# Mutations in a minibinder against a Methylobacterium TIGR03809 family protein

Target, a TIGR03809 family protein from Methylobacterium (possibly a single domain): MDIERLAETESTLSITDRLWRAEMRKVFGSDGVLLHGFGAERQGAPGTRLRTAFEARRSAIAAWRHVRRPAA

Starting minibinder: NIDYEKKFEKIQKNARKLAKVFSSKDDYDEDFVKEIKKMIKKISKKFKKLRKEAKENGDEEMEDIVDESFFNFVHFVKVVFKKIEEEEDNS

Structure prediction before any mutation:
């Protein structure tokens, strides 16, 4: 297991999660994550800051999962 | 062959409904707290089951989608328990 890679992916996930939640609050208000985090609107419209944050967070989750995946 | 999209959308719908119910309540009596915890447990199990099915079938895209939504649900659960704790301190 690569300890530096684990730490990197956890840091990236933390950063992107915080950014996405901030963008959700800008678009939907202080309860935006709570009320809109399970709908299609959580992705944001194409070309928006919310969409960029959503995609970065999804990539960070995928990287985080891949590093943790056990062999077979 | 499993229809992940329908299963995922049903979980999403249940989570949205629960979030709406939680947000609309002004009074967190004992019965409400019990019911919200029960629904949280049920939805958590559904997320975990769908993630396991996607993993067993090698569907990494569905795993990513489920994991992203599950992280959103974990945040919701933290908010719920923090609010319940605050209400218990005031009673």
């Amino acid at each position: 297991m690569d300890i530096e890679r684990l730490a990197e992916t956890e840091s990236t996930l933390s950063i992107t999660d915080r950014l996405w939640r901030a963008e959700m609050r800008k678009v939907f208000g202080s309860d935006g994550v709570l009320l809109h985090g399970f709908g299609a609107e959580r992705q944001g419209a194409p070309g928006t800051r919310l969409r960029t944050a959503f995609e970065a967070r999804r990539s960070a989750i995928a990287a985080w999962r891949h590093v943790r995946r056990p062999a077979a | 062959n499993i229809d992940y999209e329908k299963k995922f959308e049903k979980i999403q719908k249940n989570a949205r409904k629960l979030a709406k119910v939680f947000s609309s309540k002004d009074d967190y009596d004992e019965d409400f707290v019990k019911e919200i915890k029960k629904m949280i447990k049920k939805i958590s199990k559904k997320f975990k089951k769908l993630r396991k099915e996607a993993k067993e079938n090698g569907d990494e895209e569905m795993e990513d989608i489920v994991d992203e939504s599950f992280f959103n649900f974990v945040h919701f659960v933290k908010v719920v328990f923090k609010k319940i704790e605050e209400e218990e301190d005031n009673s």

All structures and binding outcomes reported here were computed rather than measured.

## Trial 1: H to W at position 75

When H to W at position 75 was introduced into binder helix 3, the predicted complex was about as tight as before. Histidine had packed against the target's V33, and the larger tryptophan also reached R21 and L34. The wider contact brought no evident benefit, and the starting design remained the incumbent.

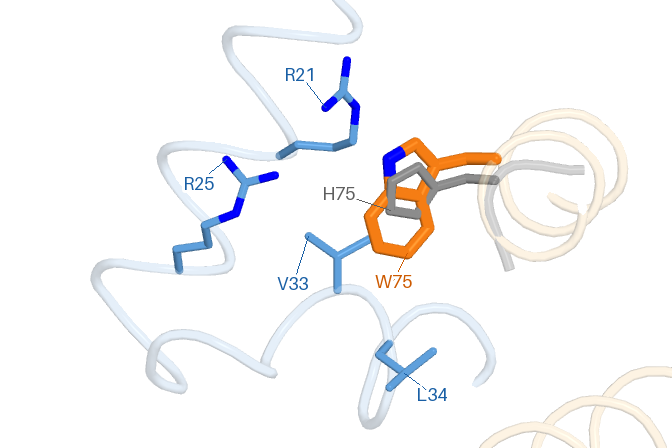
H to W at position 75 beside target R21, R25, V33 and L34, with the old side chain gray, the new one orange and target residues blue. Only one of the repeated predictions is pictured each time, with dashes for its possible hydrogen bonds; some don't hold up in repeat predictions, and the text doesn't count them.

## Trial 2: K to I at position 55, H to Y at position 75

With K to I at position 55 and H to Y at position 75, the predicted interaction was reinforced. Y75 covered the same target residues as tryptophan had and added a hydrogen bond to target R25, a plausible advantage of its hydroxyl group. Position 55, in helix 2, made no stable contact before or after, although binder R51 no longer lay near the like-charged target R65. Neither mutation was tested alone, and both entered the new incumbent.

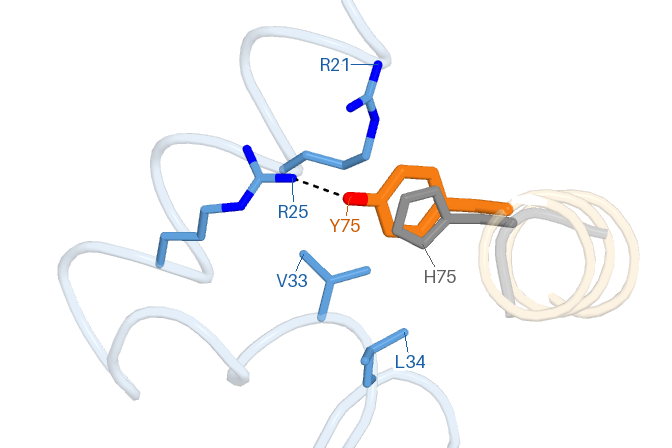
H to Y at position 75, with target R21, R25, V33 and L34.

## Trial 3: Q to A at position 12, E to Y at position 60

The model suggested that Q to A at position 12 with E to Y at position 60 severely hindered recognition of the target. No reliable bound arrangement emerged, and the pair was discarded. Q12, in helix 1, had packed on target F38 and hydrogen-bonded to its backbone, a bond that an alanine side chain cannot form. E60, in helix 3, had only grazed target R65, H66 and R69, but tyrosine removed a negative charge near those arginines. Either change could have been responsible.

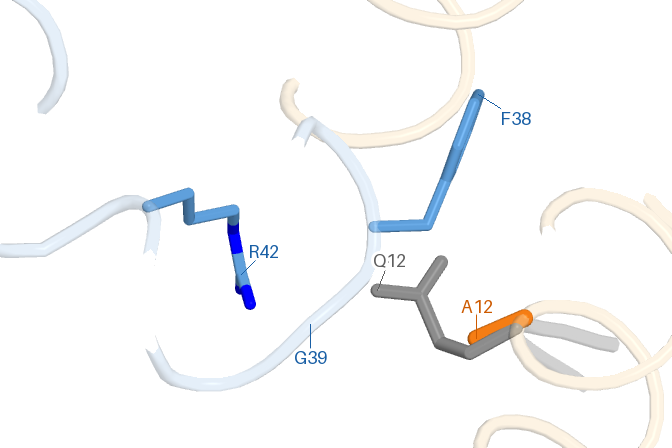
Q to A at position 12, with target F38, G39 and R42.

## Trial 4: R to W at position 16, E to S at position 68

For the variant with R to W at position 16 and E to S at position 68, predicted binding strength shrank sharply. The model could not place it with confidence, and the incumbent stood. R16, in helix 1, had packed on target F38 and bonded to its backbone. E68, in helix 3, had formed salt bridges with target R42 and R57 while packing against R42, F54, R58 and I61. Serine has neither the charge nor the reach for that role, though the tryptophan may also have contributed.

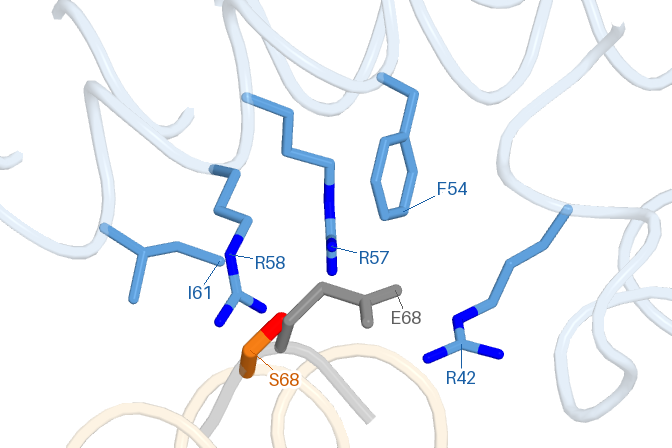
E to S at position 68, with target R42, F54, R57, R58 and I61.

## Trial 5: V to I at position 79

The variant with V to I at position 79 was predicted to associate about as readily as the incumbent. Both side chains packed on target L34 from helix 3, so the extra carbon found no new partner. Valine was retained.

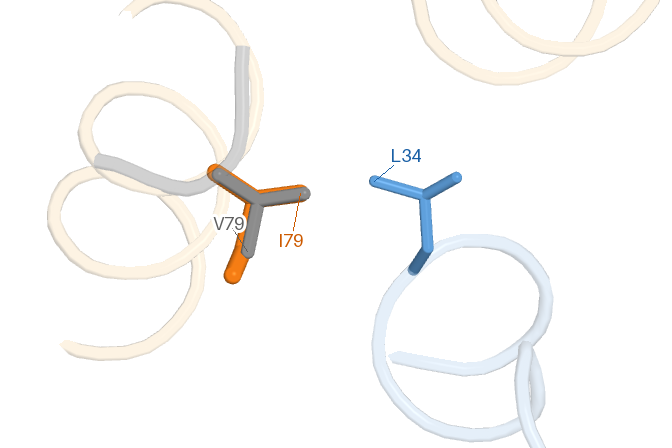
V to I at position 79, with target L34.

## Trial 6: S to A at position 23

S to A at position 23 made little difference to computed binding and was not kept. Serine and alanine, at this helix 1 position, each just brushed target L35. Removing the hydroxyl alone apparently offered nothing.

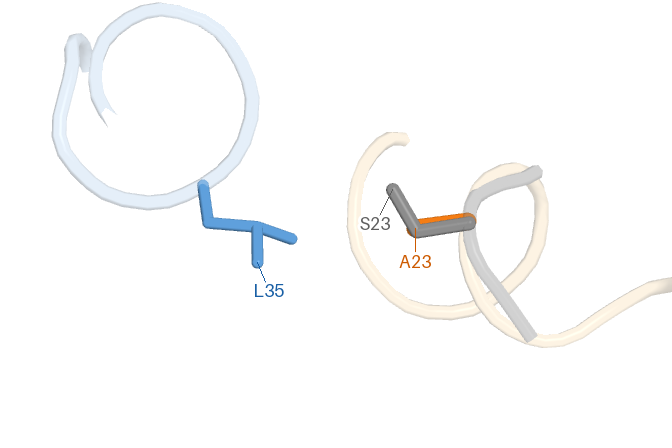
S to A at position 23, with target L35.

## Trial 7: D to E at position 64, E to M at position 68

When D to E at position 64 and E to M at position 68 were introduced in helix 3, the predicted complex was much weaker. Binder position 64 exchanged its salt bridge with target R65 for one with R58, while packing on R65, as binder D67 now also did. M68 still packed on target R58 and I61 but lost F54 and both salt bridges, to R42 and R57. A neutral chain of similar length thus seemed a poor substitute for glutamate, although its effect was not isolated. Both mutations were dropped.

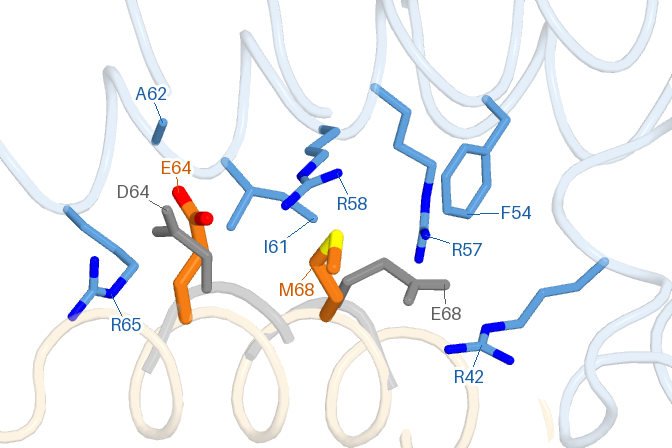
E to M at position 68 and D to E at position 64, with target R42, F54, R57, R58, I61, A62 and R65.

## Trial 8: E to T at position 68, S to H at position 69

With E to T at position 68 and S to H at position 69, the predicted interaction was badly undermined. No dependable complex was obtained, and the incumbent stayed. Threonine could not replace the salt bridges to target R42 and R57, while histidine added bulk where binder S69 had lightly met target F38. Three different replacements of E68 had now accompanied large losses, which pointed to its charge, though each came with a second mutation.

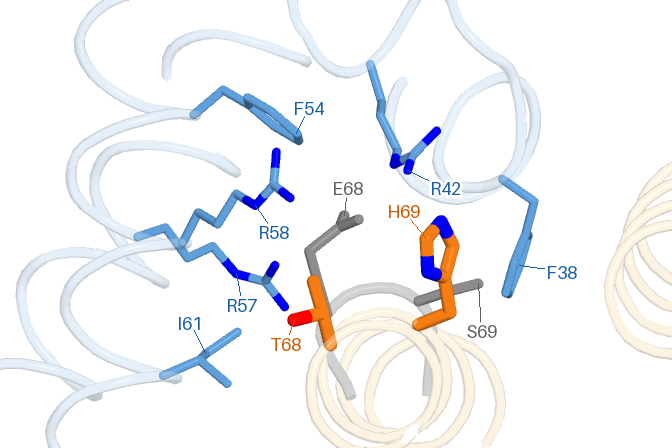
E to T at position 68 and S to H at position 69, with target F38, R42, F54, R57, R58 and I61.

## Trial 9: S to V at position 23

The model suggested that S to V at position 23 enhanced recognition of the target. Where serine had hardly reached target L35, valine packed on D31, L34 and L35, and binder F22 gained a contact with L34. Since alanine had made no difference, the benefit probably came from a nonpolar side chain large enough to meet the two leucines. This variant became the incumbent.

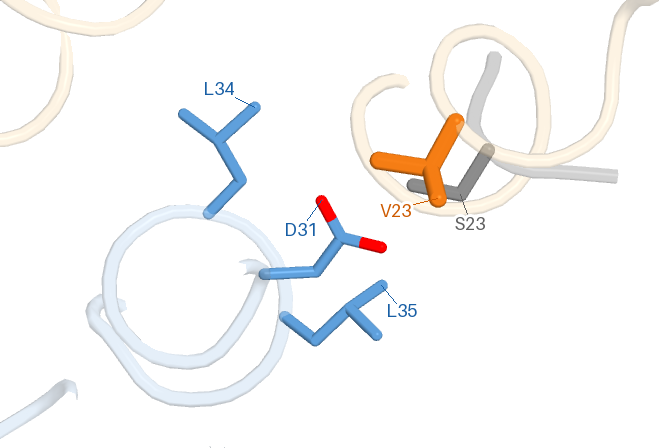
S to V at position 23, with target D31, L34 and L35.

## Trial 10: F to L at position 73, Y to N at position 75

For the variant with F to L at position 73 and Y to N at position 75, predicted binding strength fell. L73 preserved the packing on target F38, but N75 only skimmed target R21 and V33, losing L34 and the hydrogen bond to R25. Elsewhere, binder E68 gained a salt bridge to target R58, and binder I55 lost a contact with target R69 that was present in the incumbent. Loss of the tyrosine was the likelier cause, and neither mutation was kept.

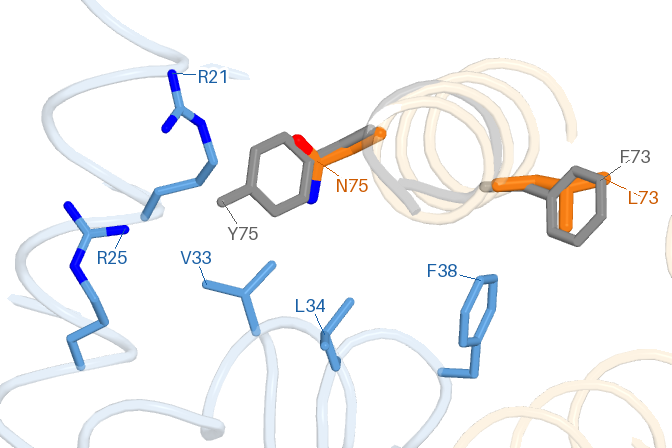
Y to N at position 75 and F to L at position 73, with target R21, R25, V33, L34 and F38.

## Trial 11: K to R at position 83

The variant with K to R at position 83 was predicted to associate about as readily as the incumbent and was not adopted. Neither residue engaged the target steadily from helix 3. Binder F22 and I55 lost their respective contacts with target L34 and R69, suggesting that these were marginal.

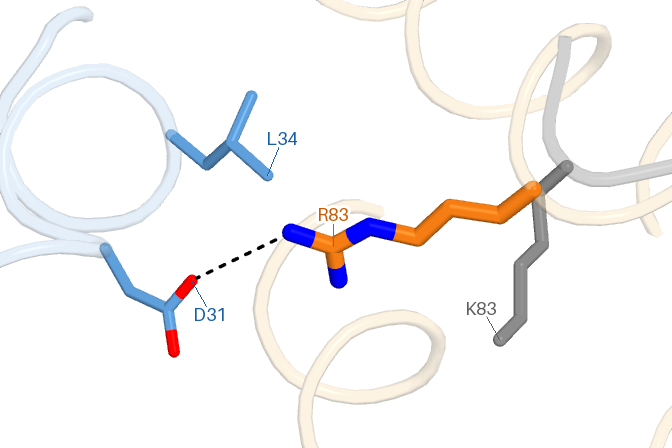
K to R at position 83, with target D31 and L34.

## Trial 12: D to G at position 64, Y to A at position 75

D to G at position 64 with Y to A at position 75 was a large loss for computed binding. Glycine gave up the salt bridge to target R65 and may have loosened helix 3. Alanine gave up all of the tyrosine's contacts with target R21, R25, V33 and L34. Among other shifts, binder E68 stopped packing on target R42. The two effects could not be separated, and the incumbent was retained.

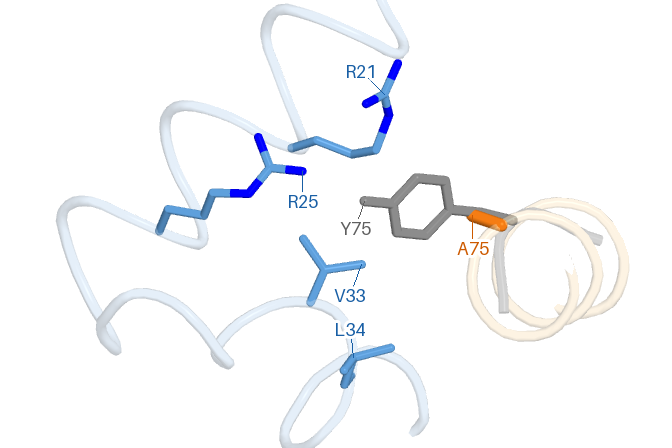
Y to A at position 75, with target R21, R25, V33 and L34.

## Trial 13: N to K at position 14

When N to K at position 14 was introduced, the predicted complex was essentially no tighter or weaker. This helix 1 position had no lasting target contact with either residue. Binder R51 and I55 lost their proximity to target R69 without apparent consequence, and the mutation was not carried forward.

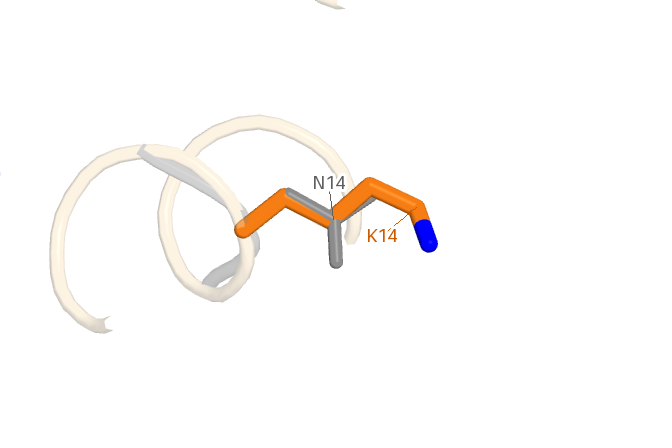
N to K at position 14, with no target residue close enough to be drawn.

## Trial 14: Q to Y at position 12, I to E at position 55

With Q to Y at position 12 and I to E at position 55, the predicted interaction was undermined. Y12 still packed on target F38 but traded the bond to its backbone for hydrogen bonds to the G37 backbone and R42. E55 lost isoleucine's packing on target R69 and formed no salt bridge in return. Binder A19 and E68 gained contacts with target F38 and R58, respectively, so the contacts did not clearly explain the decline. The pair was discarded.

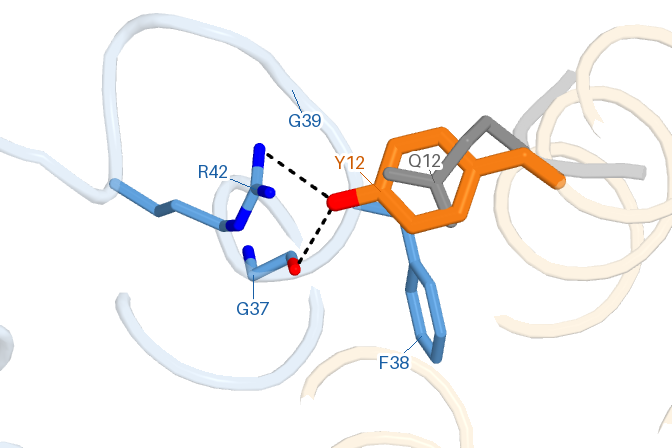
Q to Y at position 12, with target G37, F38, G39 and R42.

## Trial 15: A to V at position 15, F to L at position 22

The model suggested that A to V at position 15 with F to L at position 22 hindered recognition of the target. V15 packed on target F38 as alanine had, and binder F76 gained a contact there. However, L22 did not hold the phenylalanine's contact with target L34, and binder V23 lost both D31 and L34. Either mutation may have displaced helix 1 from that patch, and neither was kept.

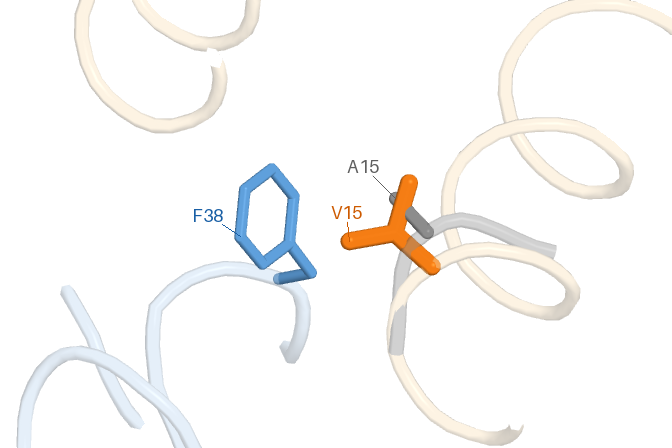
A to V at position 15, with target F38.

## Trial 16: D to A at position 67, N to S at position 72

For the variant with D to A at position 67 and N to S at position 72, both in helix 3, predicted binding strength persisted. A67 lost the salt bridge to target R65. S72 kept the packing on target F38 and the hydrogen bond to R57, but lost W20 and the bond to the G37 backbone. New salt bridges, from binder E60 to target R69 and binder E68 to target R58, may have compensated. The incumbent was unchanged.

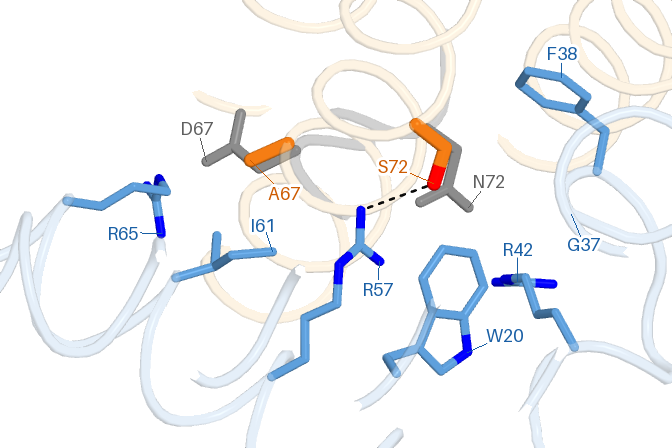
N to S at position 72 and D to A at position 67, with target W20, G37, F38, R42, R57, I61 and R65.

## Trial 17: E to D at position 60, D to L at position 67

The variant with E to D at position 60 and D to L at position 67 was predicted to associate more readily than the incumbent. L67 replaced a salt bridge to target R65 with packing on I61, W64 and R65, a largely nonpolar surface suited to leucine. D60 packed on target R65 and formed salt bridges with R65 and R69, where glutamate had made only glancing contact. Binder D64 also gained packing on target A62. The pair plausibly added hydrophobic contact while keeping R65 paired with acid groups, and both mutations were kept.

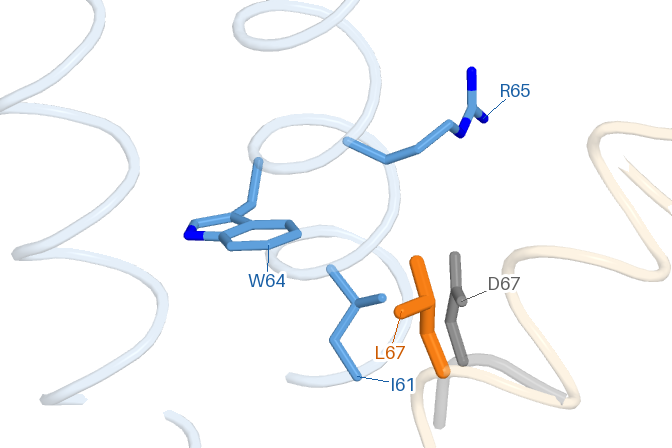
D to L at position 67, with target I61, W64 and R65.

## The final design

The best design carried S to V at position 23, K to I at position 55, E to D at position 60, D to L at position 67 and H to Y at position 75. It was predicted to bind far better than the starting design, with a confidently modelled interface.

Final sequence: NIDYEKKFEKIQKNARKLAKVFVSKDDYDEDFVKEIKKMIKKISKKFKKLRKEAIENGDDEMEDIVLESFFNFVYFVKVVFKKIEEEEDNS

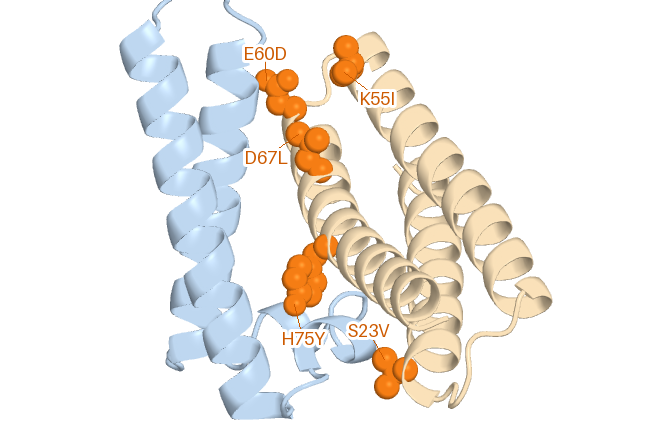
The final complex, with the target pale blue, the binder pale orange and side chains that differ from the start as orange spheres.

## What the target wants from a binder

The predictions favored acidic side chains on helix 3 facing the target's arginines: above all binder E68 against R42 and R57, with D60, E63 and D64 around R65 and R69. They also favored nonpolar packing alongside these charges, with binder L67 and F71 on target I61 and W64.

Around target L34, the preferred binder residues were a valine-sized hydrophobe at position 23, phenylalanines at 22 and 76, and tyrosine at 75, whose ring packed while its hydroxyl could reach target R25. Target F38 was surrounded by binder A15, N72 and F73, with Q12 and R16 hydrogen-bonding to its backbone.

The predictions argued against neutral residues at binder position 68, small residues at 75 and, less clearly, replacing Q12, R16, F22 or D64, although all of this evidence came from paired mutations. Substitutions at the non-contacting positions 14 and 83, or extra bulk that reached no new partner at 79, brought no predicted gain.